# Reading a minibinder interface on a PTS sugar transporter subunit IIA

A histidine flanked by greasy side chains is the landmark of this site on PTS sugar transporter subunit IIA from an unclassified Luteococcus. Strands and loops supply most of the surface, with charged residues around the rim. The binder is a helical miniprotein of 87 residues. Nothing here rests on measurement: every structure and every effect is predicted.

Target sequence: MSTVQAPVAGTVRALPGVSDPVFAAEMVGSGAAVEPRPEKQQVTSPMDGTLVKVLPHAFIVHDGTAGVLVHIGINTVTLRGEGFDVLVEEKQQVTAGQPVVGWEPQVAVDHEMDTVVLVCQMETAPGAITPEGVDTEVEQGDPLFTTV

Starting binder: KKEKIRMFKALLIPLFGLPIGFDEEIEDEDFDDEDFDELSEIYEKNGKIKNFKEQVLDIYEEFFDEDDEELFEELKKFLKLVLKKLR

Predicted structure:
Amino acid sequence: MSTVQAPVAGTVRALPGVSDPVFAAEMVGSGAAVEPRPEKQQVTSPMDGTLVKVLPHAFIVHDGTAGVLVHIGINTVTLRGEGFDVLVEEKQQVTAGQPVVGWEPQVAVDHEMDTVVLVCQMETAPGAITPEGVDTEVEQGDPLFTTV
Amino acid sequence: KKEKIRMFKALLIPLFGLPIGFDEEIEDEDFDDEDFDELSEIYEKNGKIKNFKEQVLDIYEEFFDEDDEELFEELKKFLKLVLKKLR
């Protein structure tokens, strides 16, 4: 079991309330969401592990037992990397709190996209994870949930 | 298992911007390496996603048993539907 840390500061939300129905149904996995602050920032790894996939708008870190997806915004794949600056190499080892992607949320906002950051433990059933502190503020690196 | 296939489809759509609904019907159609190469070329050209084929296969290998032929055939059918929509 590992602590999954907030990859951004912001307001914690439960996944069922997010605007994307696949993520809201927890079809990728259970977890949490964070409504981020509006300023330019760095999105960090939520746990120690290997970055098995890195895209401008999303990455997957795997600790050998659990894979965690961090997906930055909704429909942000269509920005084709605009507003994102990848700081790491795919397959690199990372530690929790290490910067992965530089991000300018205003680009997504200008395209009328939801900026919510989704944090899902892959291969978990809907409802498997109860996020810590729904509707409260977290700082980057604060615990969001524990892997199951 | 069926849960892993559904999760994989649900993952690929937002990661790569696939123009397909999660629950769309999949026909029993062949998807070969030339189809995969064509799909990868579309994503490089339009989506700025380099090496799409390799990226999909890498994710598949990380999360699925390489010996599960049924699961891989389901992935191929899904990718054929994506290719048909992009043509």
């Amino acid at each position: 079991m590992s602590t999954v840390q907030a990859p951004v500061a912001g307001t914690v939300r439960a996944l069922p309330g997010v605007s994307d129905p696949v993520f809201a149904a927890e079809m990728v996995g259970s977890g949490a969401a964070v409504e981020p602050r509006p300023e330019k920032q760095q999105v960090t790894s939520p746990m120690d592990g290997t970055l098995v996939k890195v895209l401008p708008h999303a990455f997957i870190v795997h600790d050998g037992t659990a894979g965690v997806l961090v997906h930055i915004g909704i429909n942000t794949v269509t920005l084709r990397g605009e507003g994102f600056d990848v700081l790491v190499e795919e397959k690199q080892q990372v530690t929790a709190g290490q910067p992965v992607v530089g991000w300018e949320p205003q680009v997504a906002v200008d395209h009328e996209m939801d900026t919510v950051v989704l944090v899902c433990q892959m291969e978990t059933a809907p409802g498997a994870i109860t996020p810590e502190g729904v509707d409260t503020e977290v700082e980057q690196g604060d615990p969001l949930f524990t892997t199951v | 298992k069926k849960e892993k296939i559904r999760m994989f489809k649900a993952l690929l759509i937002p990661l790569f911007g696939l123009p397909i609904g999660f629950d769309e019907e999949i026909e029993d159609e062949d998807f070969d390496d030339e189809d995969f190469d064509e799909l990868s070329e579309i994503y490089e050209k339009n989506g700025k996603i380099k090496n799409f084929k390799e990226q999909v296969l890498d994710i598949y290998e990380e999360f699925f048993d390489e010996d599960d032929e049924e699961l891989f055939e389901e992935l191929k059918k899904f990718l054929k539907l994506v290719l048909k929509k992009l043509r």

Each trial mutates the binder and is compared with the incumbent, the best design up to that point.

## The first helix and the target's histidines

Trial 1 combines p.Pro14Glu, p.Leu15Ala, p.Phe16Lys and p.Ile59Val. In helix 1, Pro14 rests against the target's Phe23 and His71, Leu15 covers its Leu55, and both make backbone hydrogen bonds to its His57. Phe16 grazes target Leu55 and Val77, while Ile59, in helix 3, leans on target Lys53. Predicted binding is far weaker, with no reliable placement of the binder. Adding charges while trimming hydrophobic side chains probably suits this greasy patch poorly.

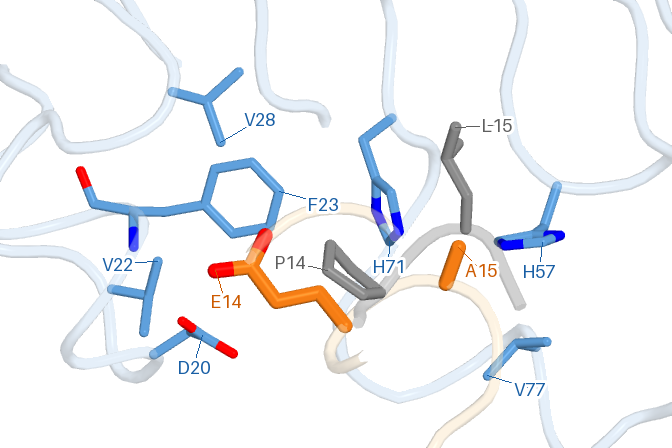
Mutations p.Pro14Glu and p.Leu15Ala, overlaid on the earlier pose near target Phe23, His57 and His71, with old side chains gray, new ones orange and target residues blue. In every panel, a dashed line is a polar contact in that particular model; the discussion ignores those that don't recur across predictions.

Trial 2 revisits Pro14 and Leu15 with p.Pro14Gln and p.Leu15Met, adding p.Arg6Met and p.Asp58His. Arg6 only brushes target Met27, and Asp58 sits near the like-charged target Glu90. Predicted binding is reduced, and the pose is uncertain. Polar glutamine may be a poor neighbor for target Phe23, but the mutations cannot be separated.

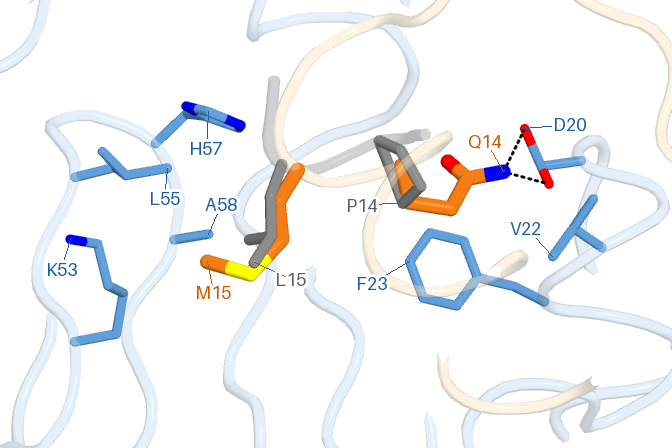
Mutations p.Leu15Met and p.Pro14Gln near target Phe23, Leu55 and His57.

## The third helix and the end of the first

Trial 3 pairs p.Asp58Tyr with p.Phe63Met in helix 3, replacing that aspartate and a ring that lies against the target's His62 and Met122. The pair is predicted to destabilize the complex. No trustworthy pose emerges, so any relief of charge repulsion is perhaps outweighed by losing the ring or accommodating a bulky tyrosine.

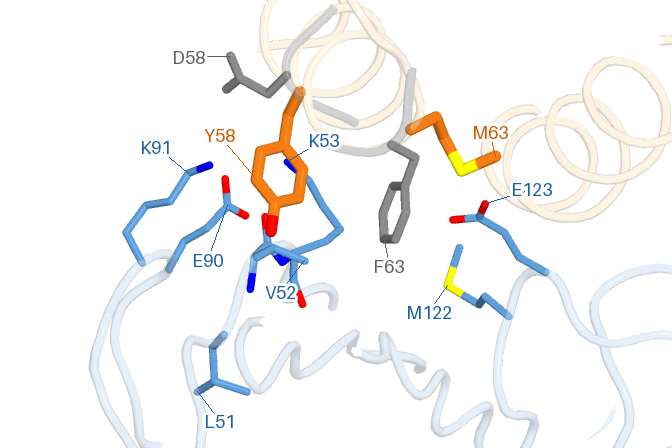
Mutations p.Phe63Met and p.Asp58Tyr, overlaid on the earlier pose near target Glu90 and Met122.

Trial 4 makes one mutation, p.Phe16Ala, at a residue in only glancing contact with target Leu55 and Val77. It is predicted to be severely damaging, leaving the binder without a dependable position. Such light contacts do not explain this; the ring may support the binder's own fold.

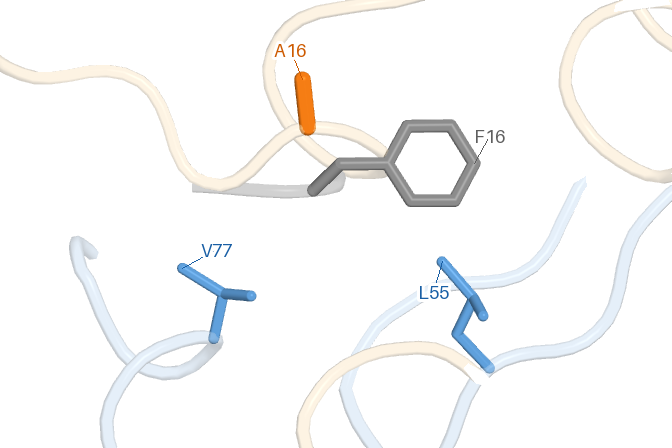
Mutation p.Phe16Ala, overlaid on the earlier pose beside target Leu55 and Val77.

Trial 5 brings together p.Gly17Leu, p.Asn46Glu, p.Asp58Tyr and p.Phe63Tyr. Gly17, in a loop, skims target Val77, and Asn46, in helix 2, has a backbone hydrogen bond to target Arg80. Asp58 and Phe63 still face target Glu90 and Met122, respectively. Predicted binding is much weaker, and the docking is unresolved. Replacing glycine could strain the loop, though the tyrosines might also crowd the interface.

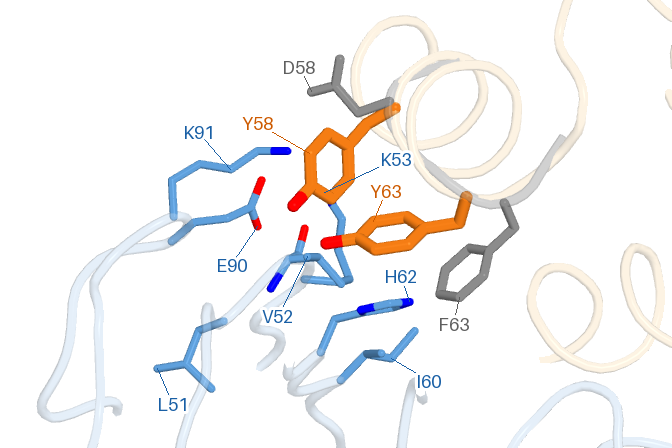
Mutations p.Phe63Tyr and p.Asp58Tyr, overlaid on the earlier pose near target Val52, His62 and Glu90.

## Around target Phe23, Met27 and Glu123

Trial 6 tries p.Pro14Val and p.Gly47Ile. The proline sits on target Phe23 and His71, while the glycine, in helix 2, hardly reaches target Arg80. Predicted binding is greatly improved, and this becomes the incumbent. Val14 keeps the proline's packing partners, adds target Val22 and makes its backbone hydrogen bond to target His71 instead of His57. Ile47 lightly touches target Val77 and Arg80, and the binder's Lys48 now packs against that arginine. Valine plausibly fills the hydrophobic hollow better and, unlike proline, has a backbone NH, but isoleucine may share the credit.

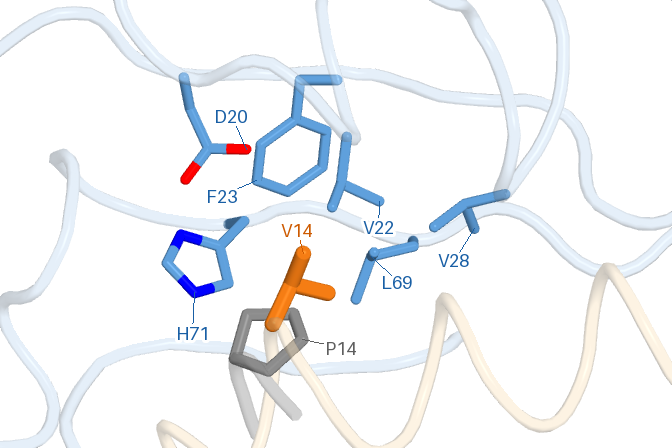
Mutation p.Pro14Val among target Val22, Phe23 and His71.

Trial 7 introduces p.Lys4Met and p.Ala10Glu in helix 1. Lys4 forms a salt bridge with target Glu123, and Ala10 nestles against target Met27 and Val28. This combination is predicted to destabilize the complex severely, and no convincing arrangement is found. A carboxylate pressed against nonpolar side chains is a likely cause, although the salt bridge goes too.

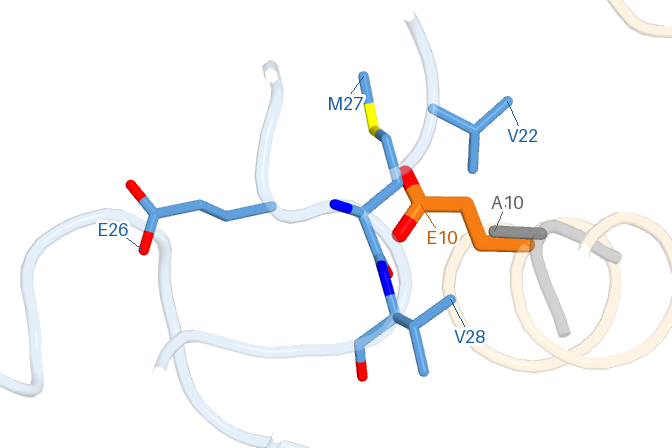
Mutation p.Ala10Glu, overlaid on the earlier pose near target Met27 and Val28.

Trial 8 uses p.Lys4Leu and p.Lys48Gly, replacing the salt-bridging lysine and the loop lysine lying against target Arg80. Predicted binding is essentially unchanged, so the incumbent stays. Leu4 still packs against target Glu123, while Gly48 scarcely meets the arginine. The salt bridge may be dispensable, or removing the repulsion between positive charges may offset its loss.

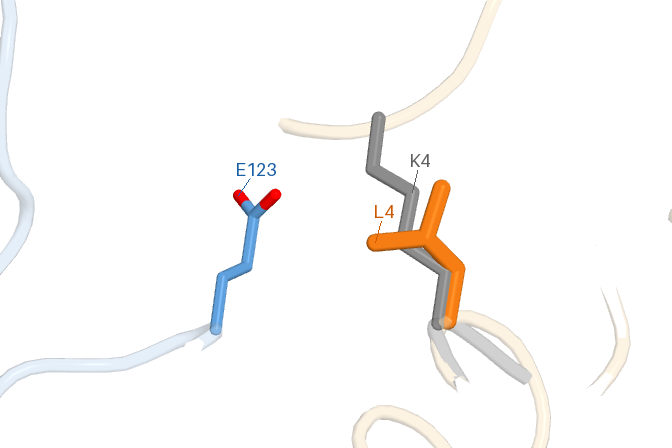
Mutation p.Lys4Leu beside target Glu123.

## The strands and the charged rim

Trial 9 is p.Ile59Leu alone, at the residue leaning on target Lys53. Predicted binding is stronger, and the mutation is carried forward. Leu59 meets the same lysine, and the binder's Asp58 is no longer close to target Glu90. Leucine generally suits helices better than isoleucine and may seat helix 3 more comfortably along the lysine's hydrocarbon stem.

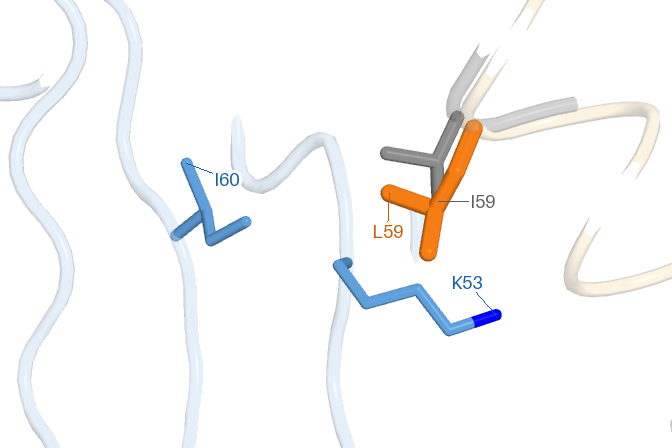
Mutation p.Ile59Leu near target Lys53 and Ile60.

Trial 10 combines p.Arg6Gln, p.Asn46Thr, p.Ile49Trp and p.Glu62Lys. Arg6 now rests on target Met27, Asn46 bonds to target Arg80, and the loop residue Ile49 grazes target Val77. Glu62, in helix 3, packs on target Val52 and forms a salt bridge with target Lys91. The set is predicted to be damaging. Trp49 spreads across the target's Leu55, Pro56, Val77 and Arg80, but Gln6 and Thr46 lose steady contact and Lys62 barely reaches target Lys91. Binder Val14 also stops packing on target His71, and binder Gln55 loses its hydrogen bond to target Lys53. The tryptophan's new contacts apparently cannot repay these losses and the charge reversal.

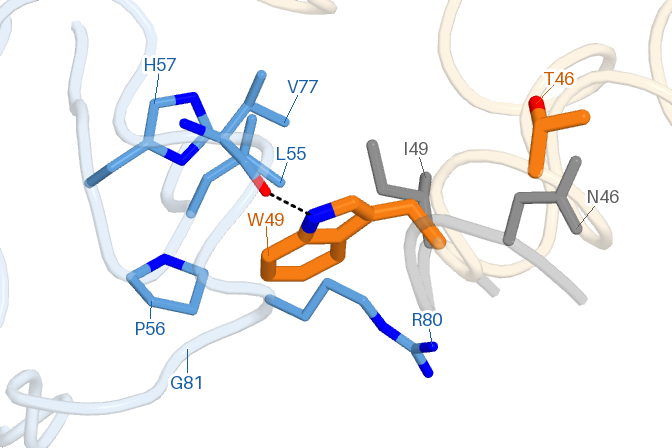
Mutations p.Ile49Trp and p.Asn46Thr near target Leu55, Pro56, Val77 and Arg80.

Trial 11 applies p.Leu15Ala, p.Gln55Asp, p.Leu59Gln and p.Glu62Arg. The old residues cover target Leu55 (Leu15), engage target Lys53 (Gln55 and Leu59) and pair with target Lys91 (Glu62). Predicted binding is drastically reduced, with no credible pose. Losing both leucines while pointing arginine toward a lysine probably undermines both helices' grip.

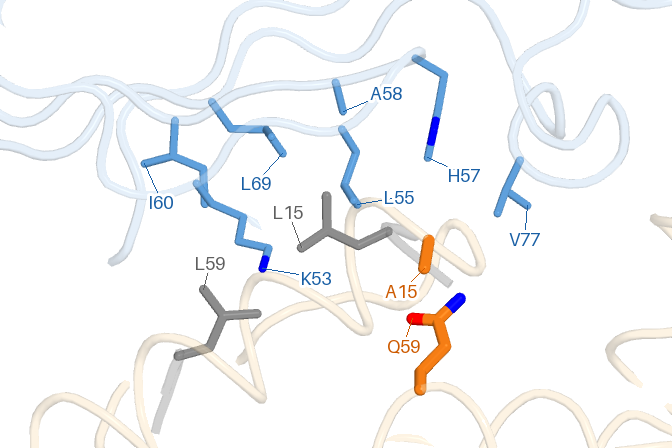
Mutations p.Leu15Ala and p.Leu59Gln near target Lys53, Leu55 and Ile60.

## The hydrophobic floor

Trial 12 consists of p.Leu11Asp, p.Ile49Gln, p.Gln55Tyr and p.Phe63Met. Leu11, in helix 1, sits among the target's Ile60, Leu69 and Met122. Ile49 skims target Val77, Gln55 bonds to target Lys53, and Phe63 touches target Met122. Together they are predicted to be highly damaging, and the binder's position is unclear. Burying aspartate in a nonpolar pocket is the leading suspect, though it is not isolated.

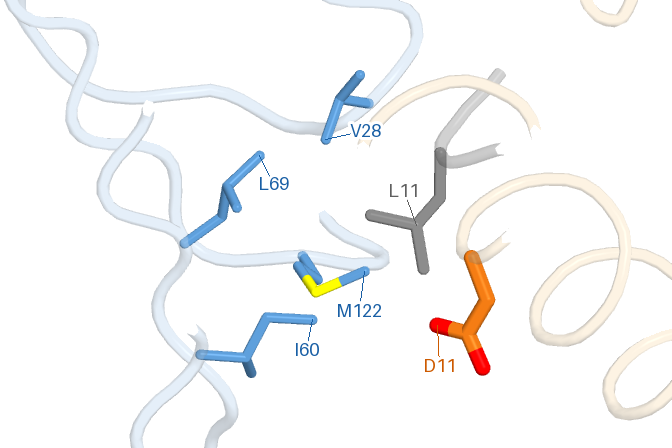
Mutation p.Leu11Asp among target Ile60, Leu69 and Met122.

Trial 13 changes only the leucine in that pocket, with p.Leu11Met. The swap is predicted to be tolerated, without a gain that would displace the incumbent. Met11 keeps target Ile60 and Met122 but loses Leu69, suggesting that a similarly sized hydrophobic side chain suffices.

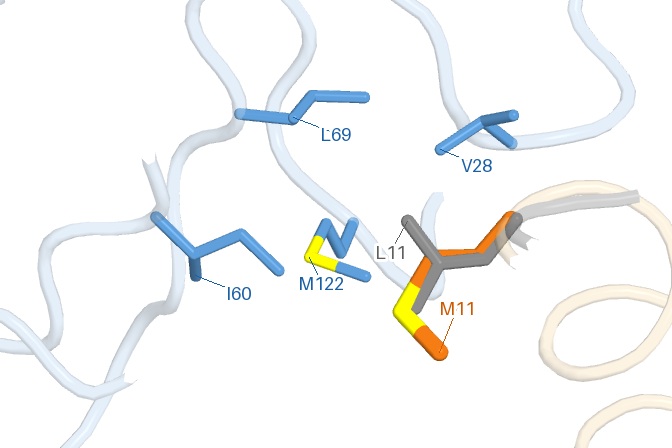
Mutation p.Leu11Met among target Val28, Ile60, Leu69 and Met122.

## The edges of the interface

Trial 14 groups p.Lys4Leu, p.Phe16Tyr, p.Phe22Pro and p.Leu71Glu. Lys4 pairs with target Glu123, Phe16 grazes target Leu55 and Val77, and the binder's loop residue Phe22 covers target Val22 and Met27. Leu71, in helix 4, has no lasting target contact. The group is predicted to be advantageous and becomes the incumbent. Leu4 and the binder's Phe63 both pack against target Glu123, Tyr16 settles onto target Leu55, and Pro22 retains only target Met27. Glu71 stays clear of the target. Closer packing at position 16 or a stiffer loop could contribute, but no mutation can be singled out.

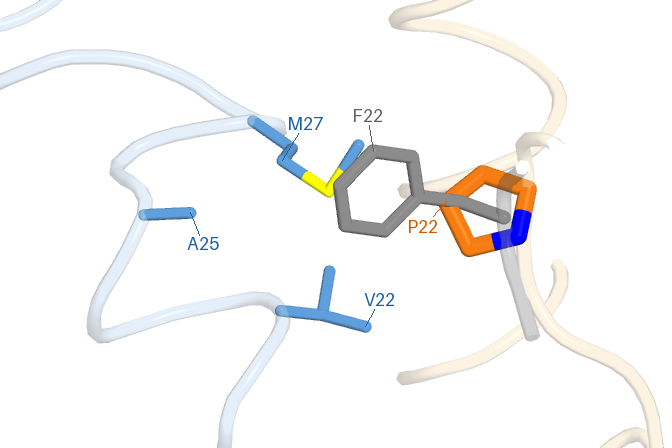
Mutation p.Phe22Pro near target Val22 and Met27.

Trial 15 makes p.Arg6Gln, p.Ala10Arg, p.Tyr16Phe and p.Lys45Gly. Arg6 brushes and Ala10 packs against target Met27, Tyr16 lies on target Leu55, and Lys45, in helix 2, just reaches target Arg80. Predicted binding is weaker. Arg10 contacts target Val22 and Met27, and Phe16 keeps target Leu55, but Gln6 and Gly45 have no steady partner. Binder Met7 loses target Glu123, and binder Ile47 loses target Val77. Arginine's bulk may shift helix 1, or glycine may loosen helix 2.

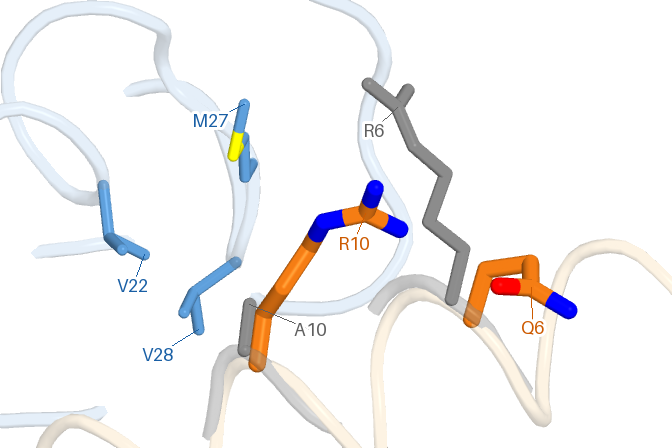
Mutations p.Ala10Arg and p.Arg6Gln near target Val22, Met27 and Val28.

Trial 16 tests p.Tyr43Ile, at a helix 2 residue with no consistent target contact. Predicted binding is about the same, and the incumbent stands. Ile43 is equally detached, which probably explains the indifference, although binder Lys45 gains a backbone hydrogen bond to target Arg80.

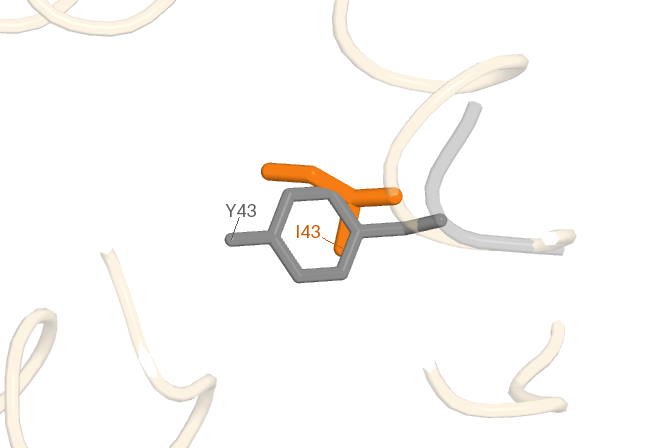
Mutation p.Tyr43Ile, with no target residue close enough to be drawn.

## What this surface asks of a binder

The overall best design comes from trial 14 and carries p.Lys4Leu, p.Pro14Val, p.Phe16Tyr, p.Phe22Pro, p.Gly47Ile, p.Ile59Leu and p.Leu71Glu. Its interface is modelled with confidence, and predicted binding is far stronger than at the start.

Final binder: KKELIRMFKALLIVLYGLPIGPDEEIEDEDFDDEDFDELSEIYEKNIKIKNFKEQVLDLYEEFFDEDDEEEFEELKKFLKLVLKKLR

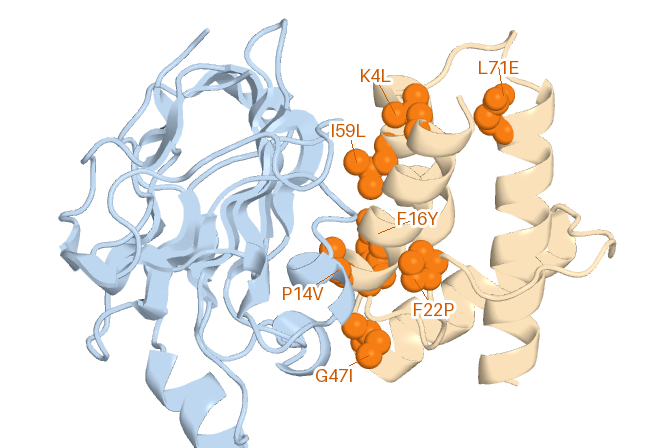
The whole final complex, with the target pale blue, the binder pale orange and side chains that differ from the start as orange spheres.

The predictions favor a hydrophobic face on helix 1: Met7 against target Val28 and Met122, small Ala10 against target Met27, and leucine or methionine at position 11. Val14 fits the target's Val22, Phe23 and His71, while Leu15 covers target Leu55 and bonds through its backbone to target His57. Position 16 appears to need an aromatic ring.

On helix 3, they favor Leu59 and a hydrogen-bonding Gln55 at target Lys53, acidic Glu62 at target Lys91, and Phe63 at target Met122. Asn46 and Ile47 hold the edge by target Arg80 and Val77, whereas position 4 can do without its salt bridge.

Predicted binding is weaker with alanine at position 16. It is also weaker in combinations that put charges at positions 10, 11 or 14, shrink Leu15, or make position 62 positive, so these are best avoided, even though none is tested alone.